# Reshaping a nanobody against a TerB family protein

The target was a TerB family tellurite resistance protein from Gammaproteobacteria: MTEKEYAIHMIRWINKLGLPDIEPAKRAFFMAKSFWKEGNTENFEAIKNELWLWVDNNGGPRITSERDMVIVRMIMCVASEDVTEVRDMGFFEDLLVSLGFSYDEAYEGTE

The starting binder was a 121-residue nanobody: QVQLVESGGGLVQAGGSLRLSCTASGYTDRINNRAWYRQAPGKERELVAAITKSGRTNYADSVKGRFTISRDNTKNTVSLQMDSLKPEDTAVYYCNAKYWDDDTFKAVQFWGQGTQVTVSS

The predicted pose of the binder on its target:
Amino acid sequence: MTEKEYAIHMIRWINKLGLPDIEPAKRAFFMAKSFWKEGNTENFEAIKNELWLWVDNNGGPRITSERDMVIVRMIMCVASEDVTEVRDMGFFEDLLVSLGFSYDEAYEGTE
Amino acid sequence: QVQLVESGGGLVQAGGSLRLSCTASGYTDRINNRAWYRQAPGKERELVAAITKSGRTNYADSVKGRFTISRDNTKNTVSLQMDSLKPEDTAVYYCNAKYWDDDTFKAVQFWGQGTQVTVSS
Repeated sequence: MTEKEYAIHMIRWINKLGLPDIEPAKRAFFMAKSFWKEGNTENFEAIKNELWLWVDNNGGPRITSERDMVIVRMIMCVASEDVTEVRDMGFFEDLLVSLGFSYDEAYEGTE
Repeated sequence: QVQLVESGGGLVQAGGSLRLSCTASGYTDRINNRAWYRQAPGKERELVAAITKSGRTNYADSVKGRFTISRDNTKNTVSLQMDSLKPEDTAVYYCNAKYWDDDTFKAVQFWGQGTQVTVSS
């Protein structure tokens, strides 16, 4: 699976799960779609730092099993110009399993 | 703060087998990926085999069908079964562990000390 194909796979999952009501998370996700689907240049480092700042200012912590925070972390995976390492590590699929999906479901279509 | 302890290296004749083992200790809860790398004299370190938390595997073409990586998450142990060994497999083998650091958006890596595997013709 190419990087672009994998990024689109991640985008489809996030669409299926729904975006949290967190403004910078919504913006990060739209920027990911803009980059991967439309080829536009995006500043992912800036939006991801802004998103973490929002989380810190709204009760944190950043890394939890709470559904909306897991989806934020999934958005962080695809809000990047390079998804090779997260793909190879299976980190996005681990996040899906933390939401209650099986690994078979999480990896479906990536082979 | 992850420590990796390797064992099982040694000298073996071509066509023989070895089993490498590596146990992780410390803050291992976040480890996503375990791997074996090797480095022969005068060559760059190369991936031999990797295994994800889910058990999905990836192998270098040169070892596919001969080597098998496995992991036991309850014991934090990864193993490499090496069969049909060739002189070309002679190298220092390094255990590797990675986790994805959400804060920095990078993998953090840990390495074992290395164990010598020597395959004589």

The site was largely helical. The target's Trp52, Ile63, Met76, Met89 and Phe91 offered hydrophobic surface, mostly to the nanobody's CDR3, which also paired acidic side chains with target Arg62 and Arg73. CDR2 met target Asp94, Tyr103, Tyr107 and Glu111.

Every swap was made in the binder, and numbering is sequential along each chain, not by an antibody scheme. All structures and effects here are model predictions, untested by experiment.

## Arg56 to Leu

In CDR2, Arg56 lay against target Tyr107 and formed a salt bridge with Glu111. Basically, leucine pushed predicted binding sharply downward, and the starting design remained the current lead. The mutant could not be placed reliably, so blaming the lost charge pair would be only a guess.

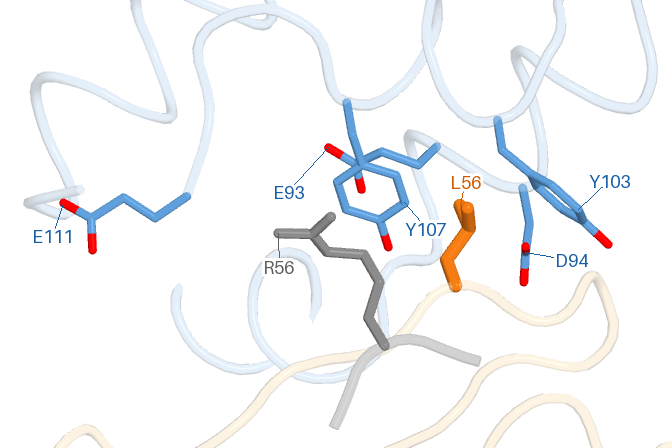
Arg56 to Leu near target Tyr107 and Glu111, with the old side chain gray, the new one orange and target residues blue. The close-ups each come from a single predicted structure, whose polar contacts are dashed; the text goes by what most predictions agree on, which may be fewer bonds.

## Tyr99 to Glu

Tyr99, in CDR3, only grazed target Met89. It would seem that glutamate left predicted affinity higher, and this mutant became the current lead. Glu99 was just as peripheral, but binder Ala107 gained a backbone hydrogen bond to target Glu85, suggesting an indirect benefit through the loop's positioning.

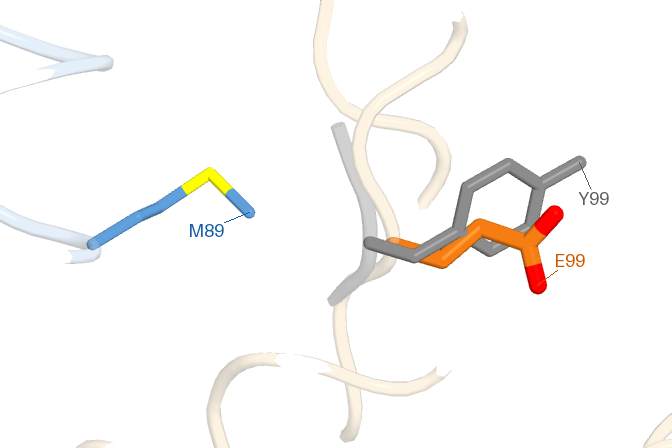
Tyr99 to Glu beside target Met89.

## Thr52 to Lys

CDR2's Thr52 skimmed target Asp88, Met89 and Tyr107. The prediction for lysine read as affinity-enhancing, and the swap was kept. Lys52 rested on target Met89, while binder Arg56 gained a salt bridge to target Asp104. Lysine's long hydrocarbon stem probably reached surface that threonine could not.

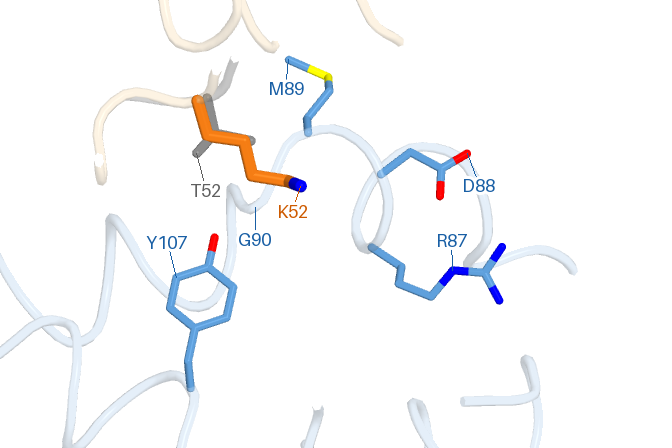
Thr52 to Lys near target Asp88, Met89 and Tyr107.

## Asp102 to Gly

Asp102, in CDR3, formed a salt bridge with target Arg73, touched Ile63 and made a backbone hydrogen bond to target Trp52. Glycine drove computed binding far downward and was dropped. Of those contacts only the hydrogen bond survived, and binder Ala107 lost its bond to target Glu85. Removing the charge pair likely hurt, perhaps compounded by a floppier loop.

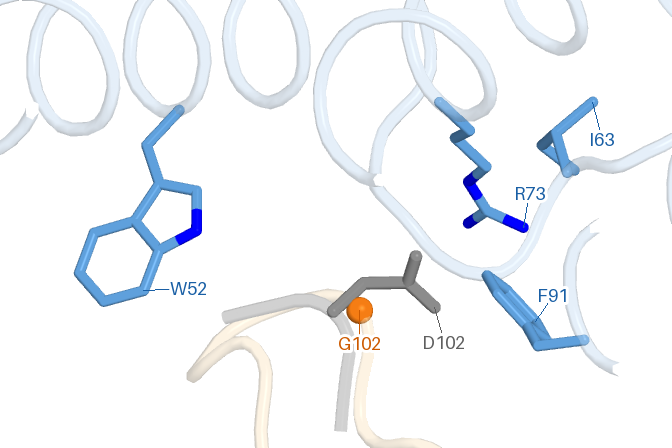
Asp102 to Gly among target Trp52, Ile63 and Arg73.

## Asn33 to Tyr

Asn33, in CDR1, scarcely reached target Asp88 and Met89. Tyrosine appeared to leave modelled affinity higher and joined the current lead. Its ring packed against both residues, presumably more than making up for binder Asn32 losing contact with target Met89.

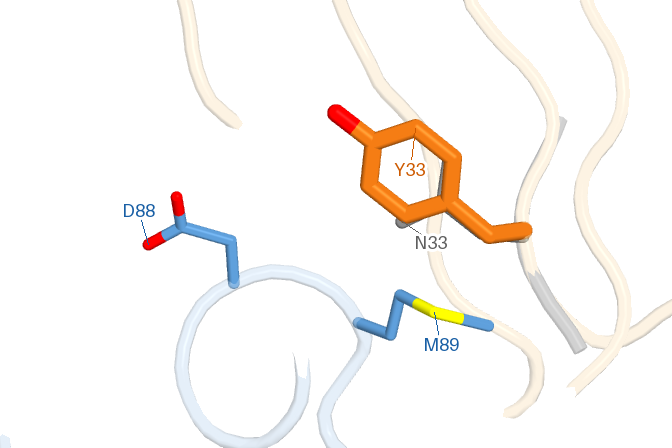
Asn33 to Tyr beside target Asp88 and Met89.

## Trp100 to Asn

CDR3's Trp100 spread across target Glu85, Val86, Met89 and Phe91. Asparagine was predicted to be strongly affinity-reducing, so tryptophan stayed. Asn100 retained only Phe91, and binder Lys52, Asp102 and Phe105 lost contacts too, though Phe105 picked up target Arg73. The broad indole probably both covered hydrophobic surface and steadied its neighbours.

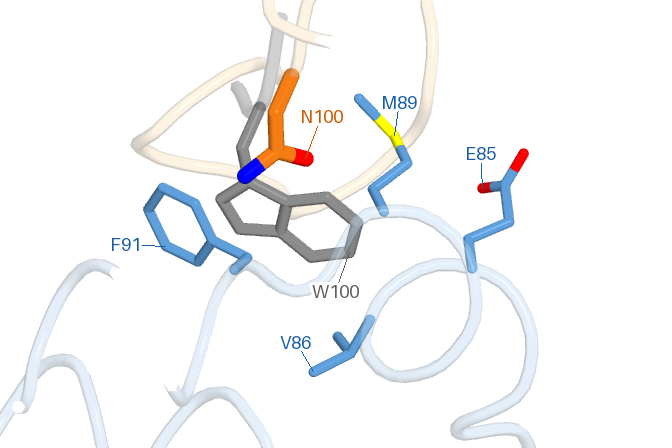
Trp100 to Asn against target Glu85, Val86, Met89 and Phe91.

## Lys106 to Arg

Lys106, in CDR3, just brushed target Glu85. Basically, arginine moved predicted binding nowhere, and the current lead stood. Its contact was equally faint, as one might expect from exchanging positive side chains at the rim.

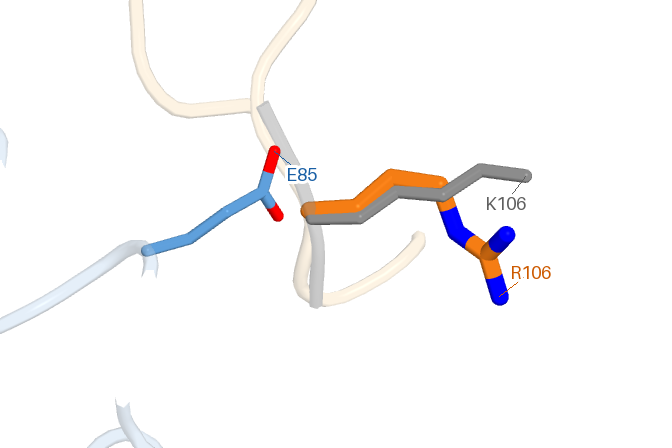
Lys106 to Arg near target Glu85.

## Phe105 to Met

CDR3's Phe105 nestled against target Lys48, Trp52 and Met76. It would seem that methionine left computed affinity where it was, and it was not adopted. Met105 kept target Met76 and traded the others for Cys77, apparently an even exchange.

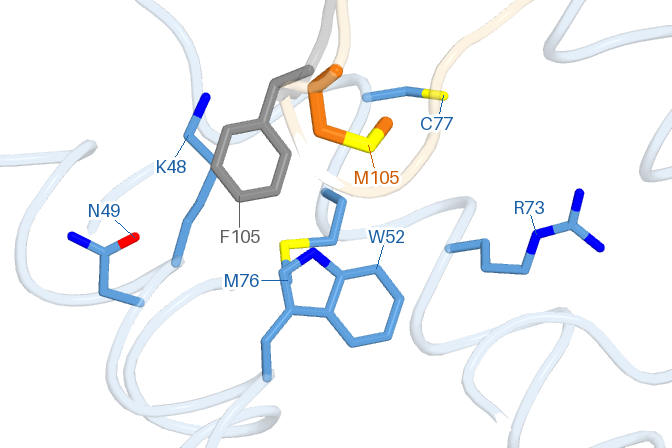
Phe105 to Met among target Lys48, Trp52, Met76 and Cys77.

## Phe105 to Gln

The same ring, on target Lys48, Trp52 and Met76, next gave way to a polar amide. The prediction was affinity-neutral, and phenylalanine stayed. Gln105 touched target Met76 and hydrogen-bonded to the backbone of Cys77. Despite its contacts, the aromatic ring seemed replaceable.

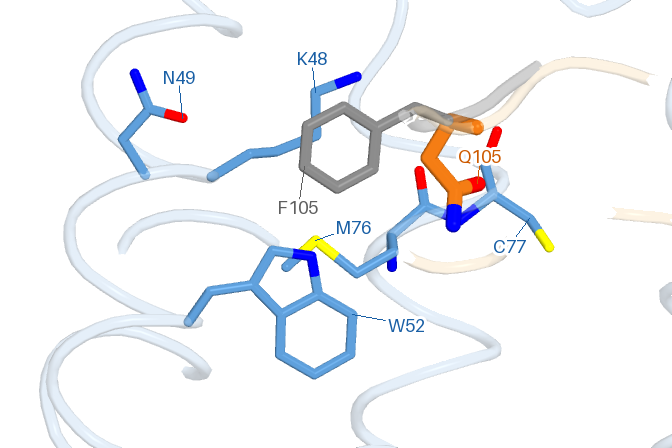
Phe105 to Gln among target Trp52, Met76 and Cys77.

## Asn32 to His

In the current lead, CDR1's Asn32 hydrogen-bonded to target Asp94. Histidine pushed modelled binding neither way and was set aside. It kept that bond and packed against target Phe91 and Asp94. Binder Ser54 gained target Tyr107 while binder Trp100 lost target Glu85, so the changes may have cancelled.

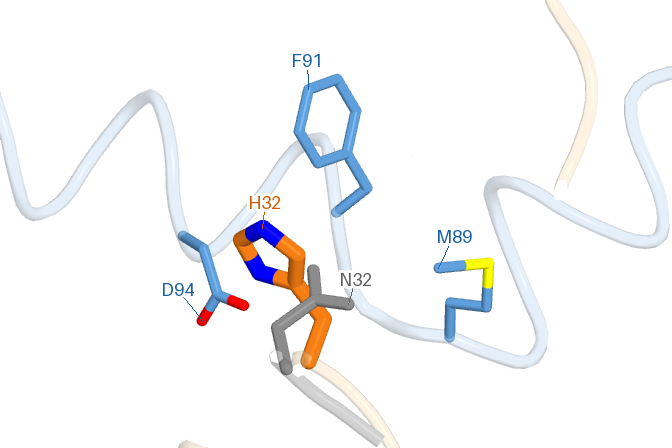
Asn32 to His near target Met89, Phe91 and Asp94.

## Arg56 to Ile

Arg56 now formed salt bridges with target Asp104 and Glu111 and leaned on Tyr107 and Glu111. Isoleucine seemed to leave predicted affinity about level, and arginine stayed. Only the packing on target Tyr107 remained, suggesting that the salt bridges contributed little in this background.

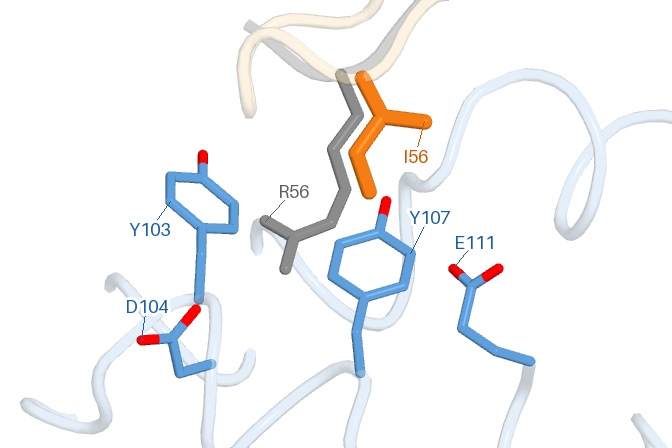
Arg56 to Ile near target Asp104, Tyr107 and Glu111.

## Tyr33 to Phe

Tyr33 covered target Asp88 and Met89, and this swap removed its hydroxyl. The computed effect was affinity-neutral, so tyrosine was retained. Phe33 made the same contacts, pointing to the ring as the source of the earlier gain.

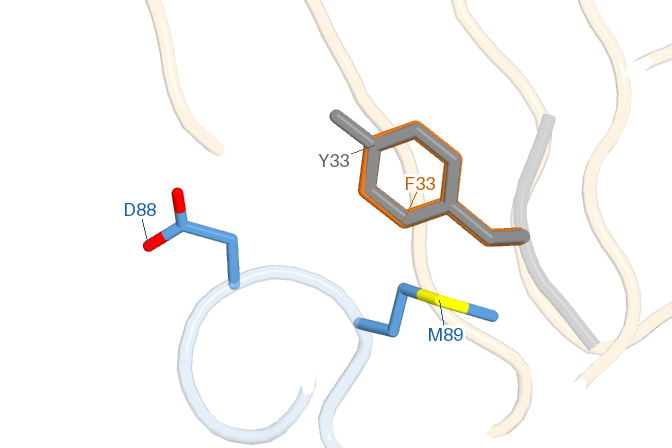
Tyr33 to Phe beside target Asp88 and Met89.

## Lys98 to Trp

Lys98, in CDR3, lay along target Met89. Basically, tryptophan took predicted binding nowhere and was not kept. It reached target Glu85 and Asp88 as well as Met89, and binder Ala107 gained packing on Glu85 as binder Trp100 lost it. The extra bulk may mostly have redistributed contact.

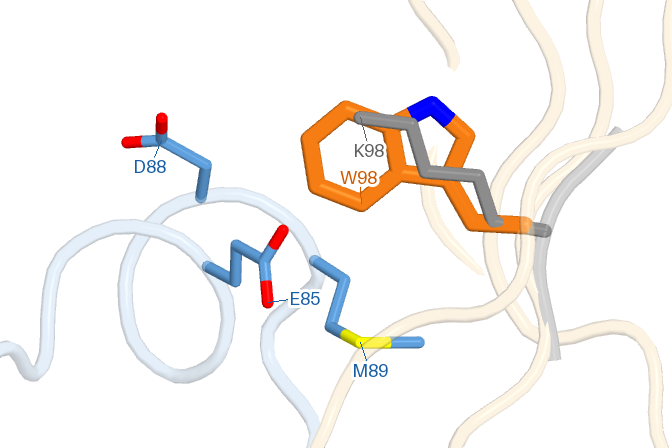
Lys98 to Trp near target Glu85, Asp88 and Met89.

## Arg56 to Leu, revisited

Leucine was tried again, now with Arg56 engaging target Asp104, Tyr107 and Glu111. It appeared to leave expected affinity where it was, and the current lead held. Like isoleucine, it kept only target Tyr107. The same swap had been very costly in the starting design, so the intervening swaps perhaps made the pose less dependent on this arginine.

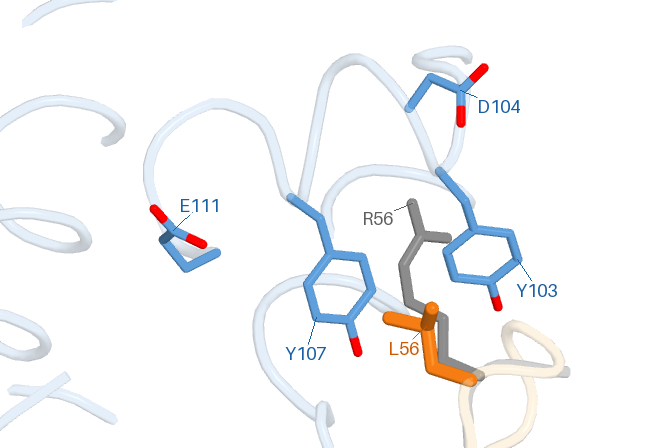
Arg56 to Leu near target Asp104, Tyr107 and Glu111.

## Asp102 to Lys

This swap reversed the charge of Asp102, which contacted target Trp52, Ile63 and Arg73. The prediction came out affinity-reducing, and aspartate stayed. Lys102 touched target Pro61 instead. Among other shifts, binder Asp103 lost its salt bridge to target Arg62, while binder Lys98 gained one to target Glu85. The target's arginines probably repelled lysine, though the contacts did not settle why glycine had fared worse.

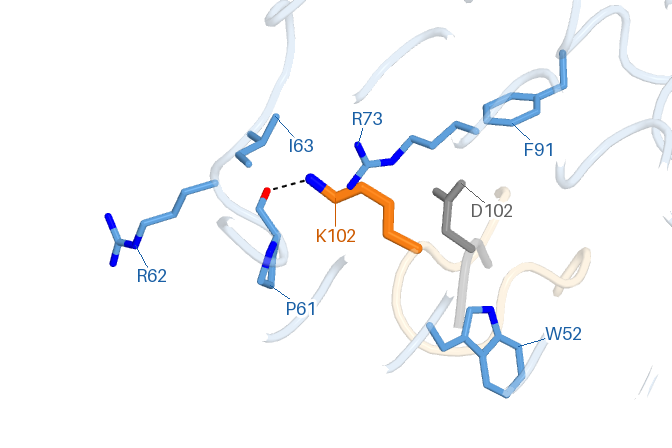
Asp102 to Lys near target Pro61, Arg62 and Arg73.

## Ala107 to Phe

CDR3's Ala107 touched target Met89 and made a backbone hydrogen bond to Glu85. Phenylalanine pushed computed binding downward and was discarded. It lost that bond and covered target Glu85, Val86, Met89 and Phe91, while binder Trp100 came away from Glu85, Val86 and Met89. Despite some new contacts elsewhere, the ring apparently displaced a better occupant.

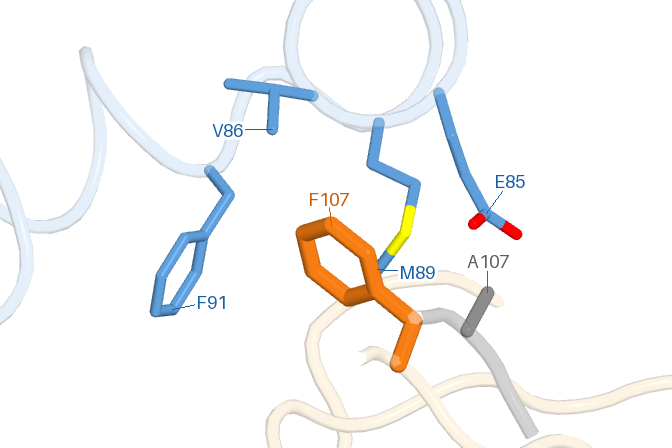
Ala107 to Phe against target Glu85, Val86, Met89 and Phe91.

## Lys52 to Arg

Binder Lys52 rested on target Met89. It would seem that arginine left modelled affinity about the same, so lysine stayed. Arg52 kept that contact, reached target Tyr107 and hydrogen-bonded to the backbone of Asp88. Binder Trp100 lost target Glu85, possibly offsetting those additions.

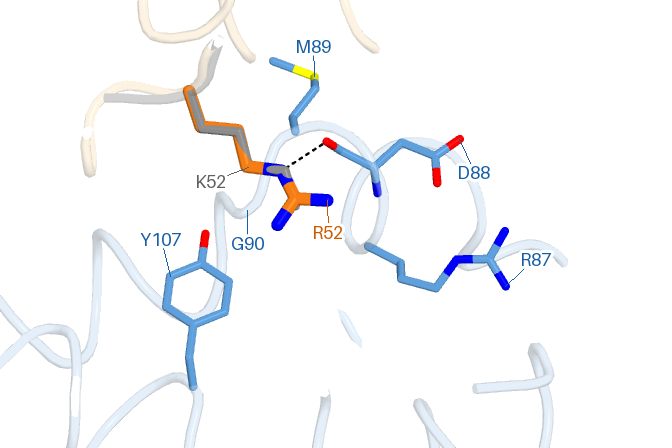
Lys52 to Arg near target Asp88, Met89 and Tyr107.

## Asp102 to Glu

Asp102, partnered with target Trp52, Ile63 and Arg73, was lengthened by a methylene. The swap registered as affinity-neutral in the prediction and was not adopted. Glu102 preserved those contacts and added target Phe91, although binder Ala107 lost its hydrogen bond to target Glu85. Set beside glycine and lysine, this suggested that negative charge mattered more than length.

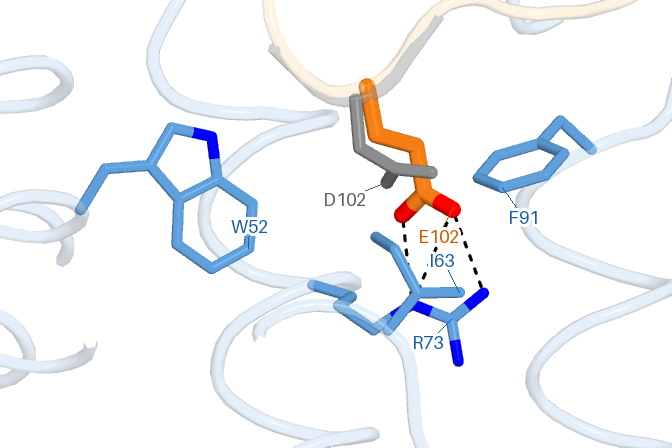
Asp102 to Glu among target Trp52, Ile63, Arg73 and Phe91.

## Tyr99 to Glu, Thr52 to Lys and Asn33 to Tyr together

The best design carried these three swaps and was predicted to bind far better than the start. Its interface was confidently modelled, although binder Arg30 sat near the like charge of target Arg73.

Its sequence was: QVQLVESGGGLVQAGGSLRLSCTASGYTDRINYRAWYRQAPGKERELVAAIKKSGRTNYADSVKGRFTISRDNTKNTVSLQMDSLKPEDTAVYYCNAKEWDDDTFKAVQFWGQGTQVTVSS

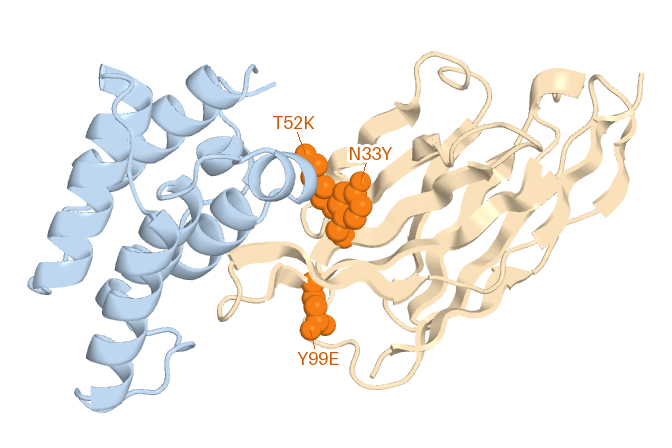
The final complex, with the target pale blue, the binder pale orange and side chains differing from the start as orange spheres.

The predictions favored a binder anchored in CDR3, with a broad aromatic at 100 over target Met89 and Phe91 and an acid at 102 facing target Arg73. They rewarded further cover of target Met89 by an aromatic ring at binder position 33 and a long lysine or arginine at 52. Glutamate at 99 was also preferred, apparently indirectly.

Binder positions 32, 98, 105 and 106 tolerated the alternatives tried, and 56 accepted aliphatic side chains only in the improved background. The predictions argued against shrinking binder Trp100, removing or reversing the charge at 102, and crowding the tryptophan with bulk at 107, where a small side chain was favored.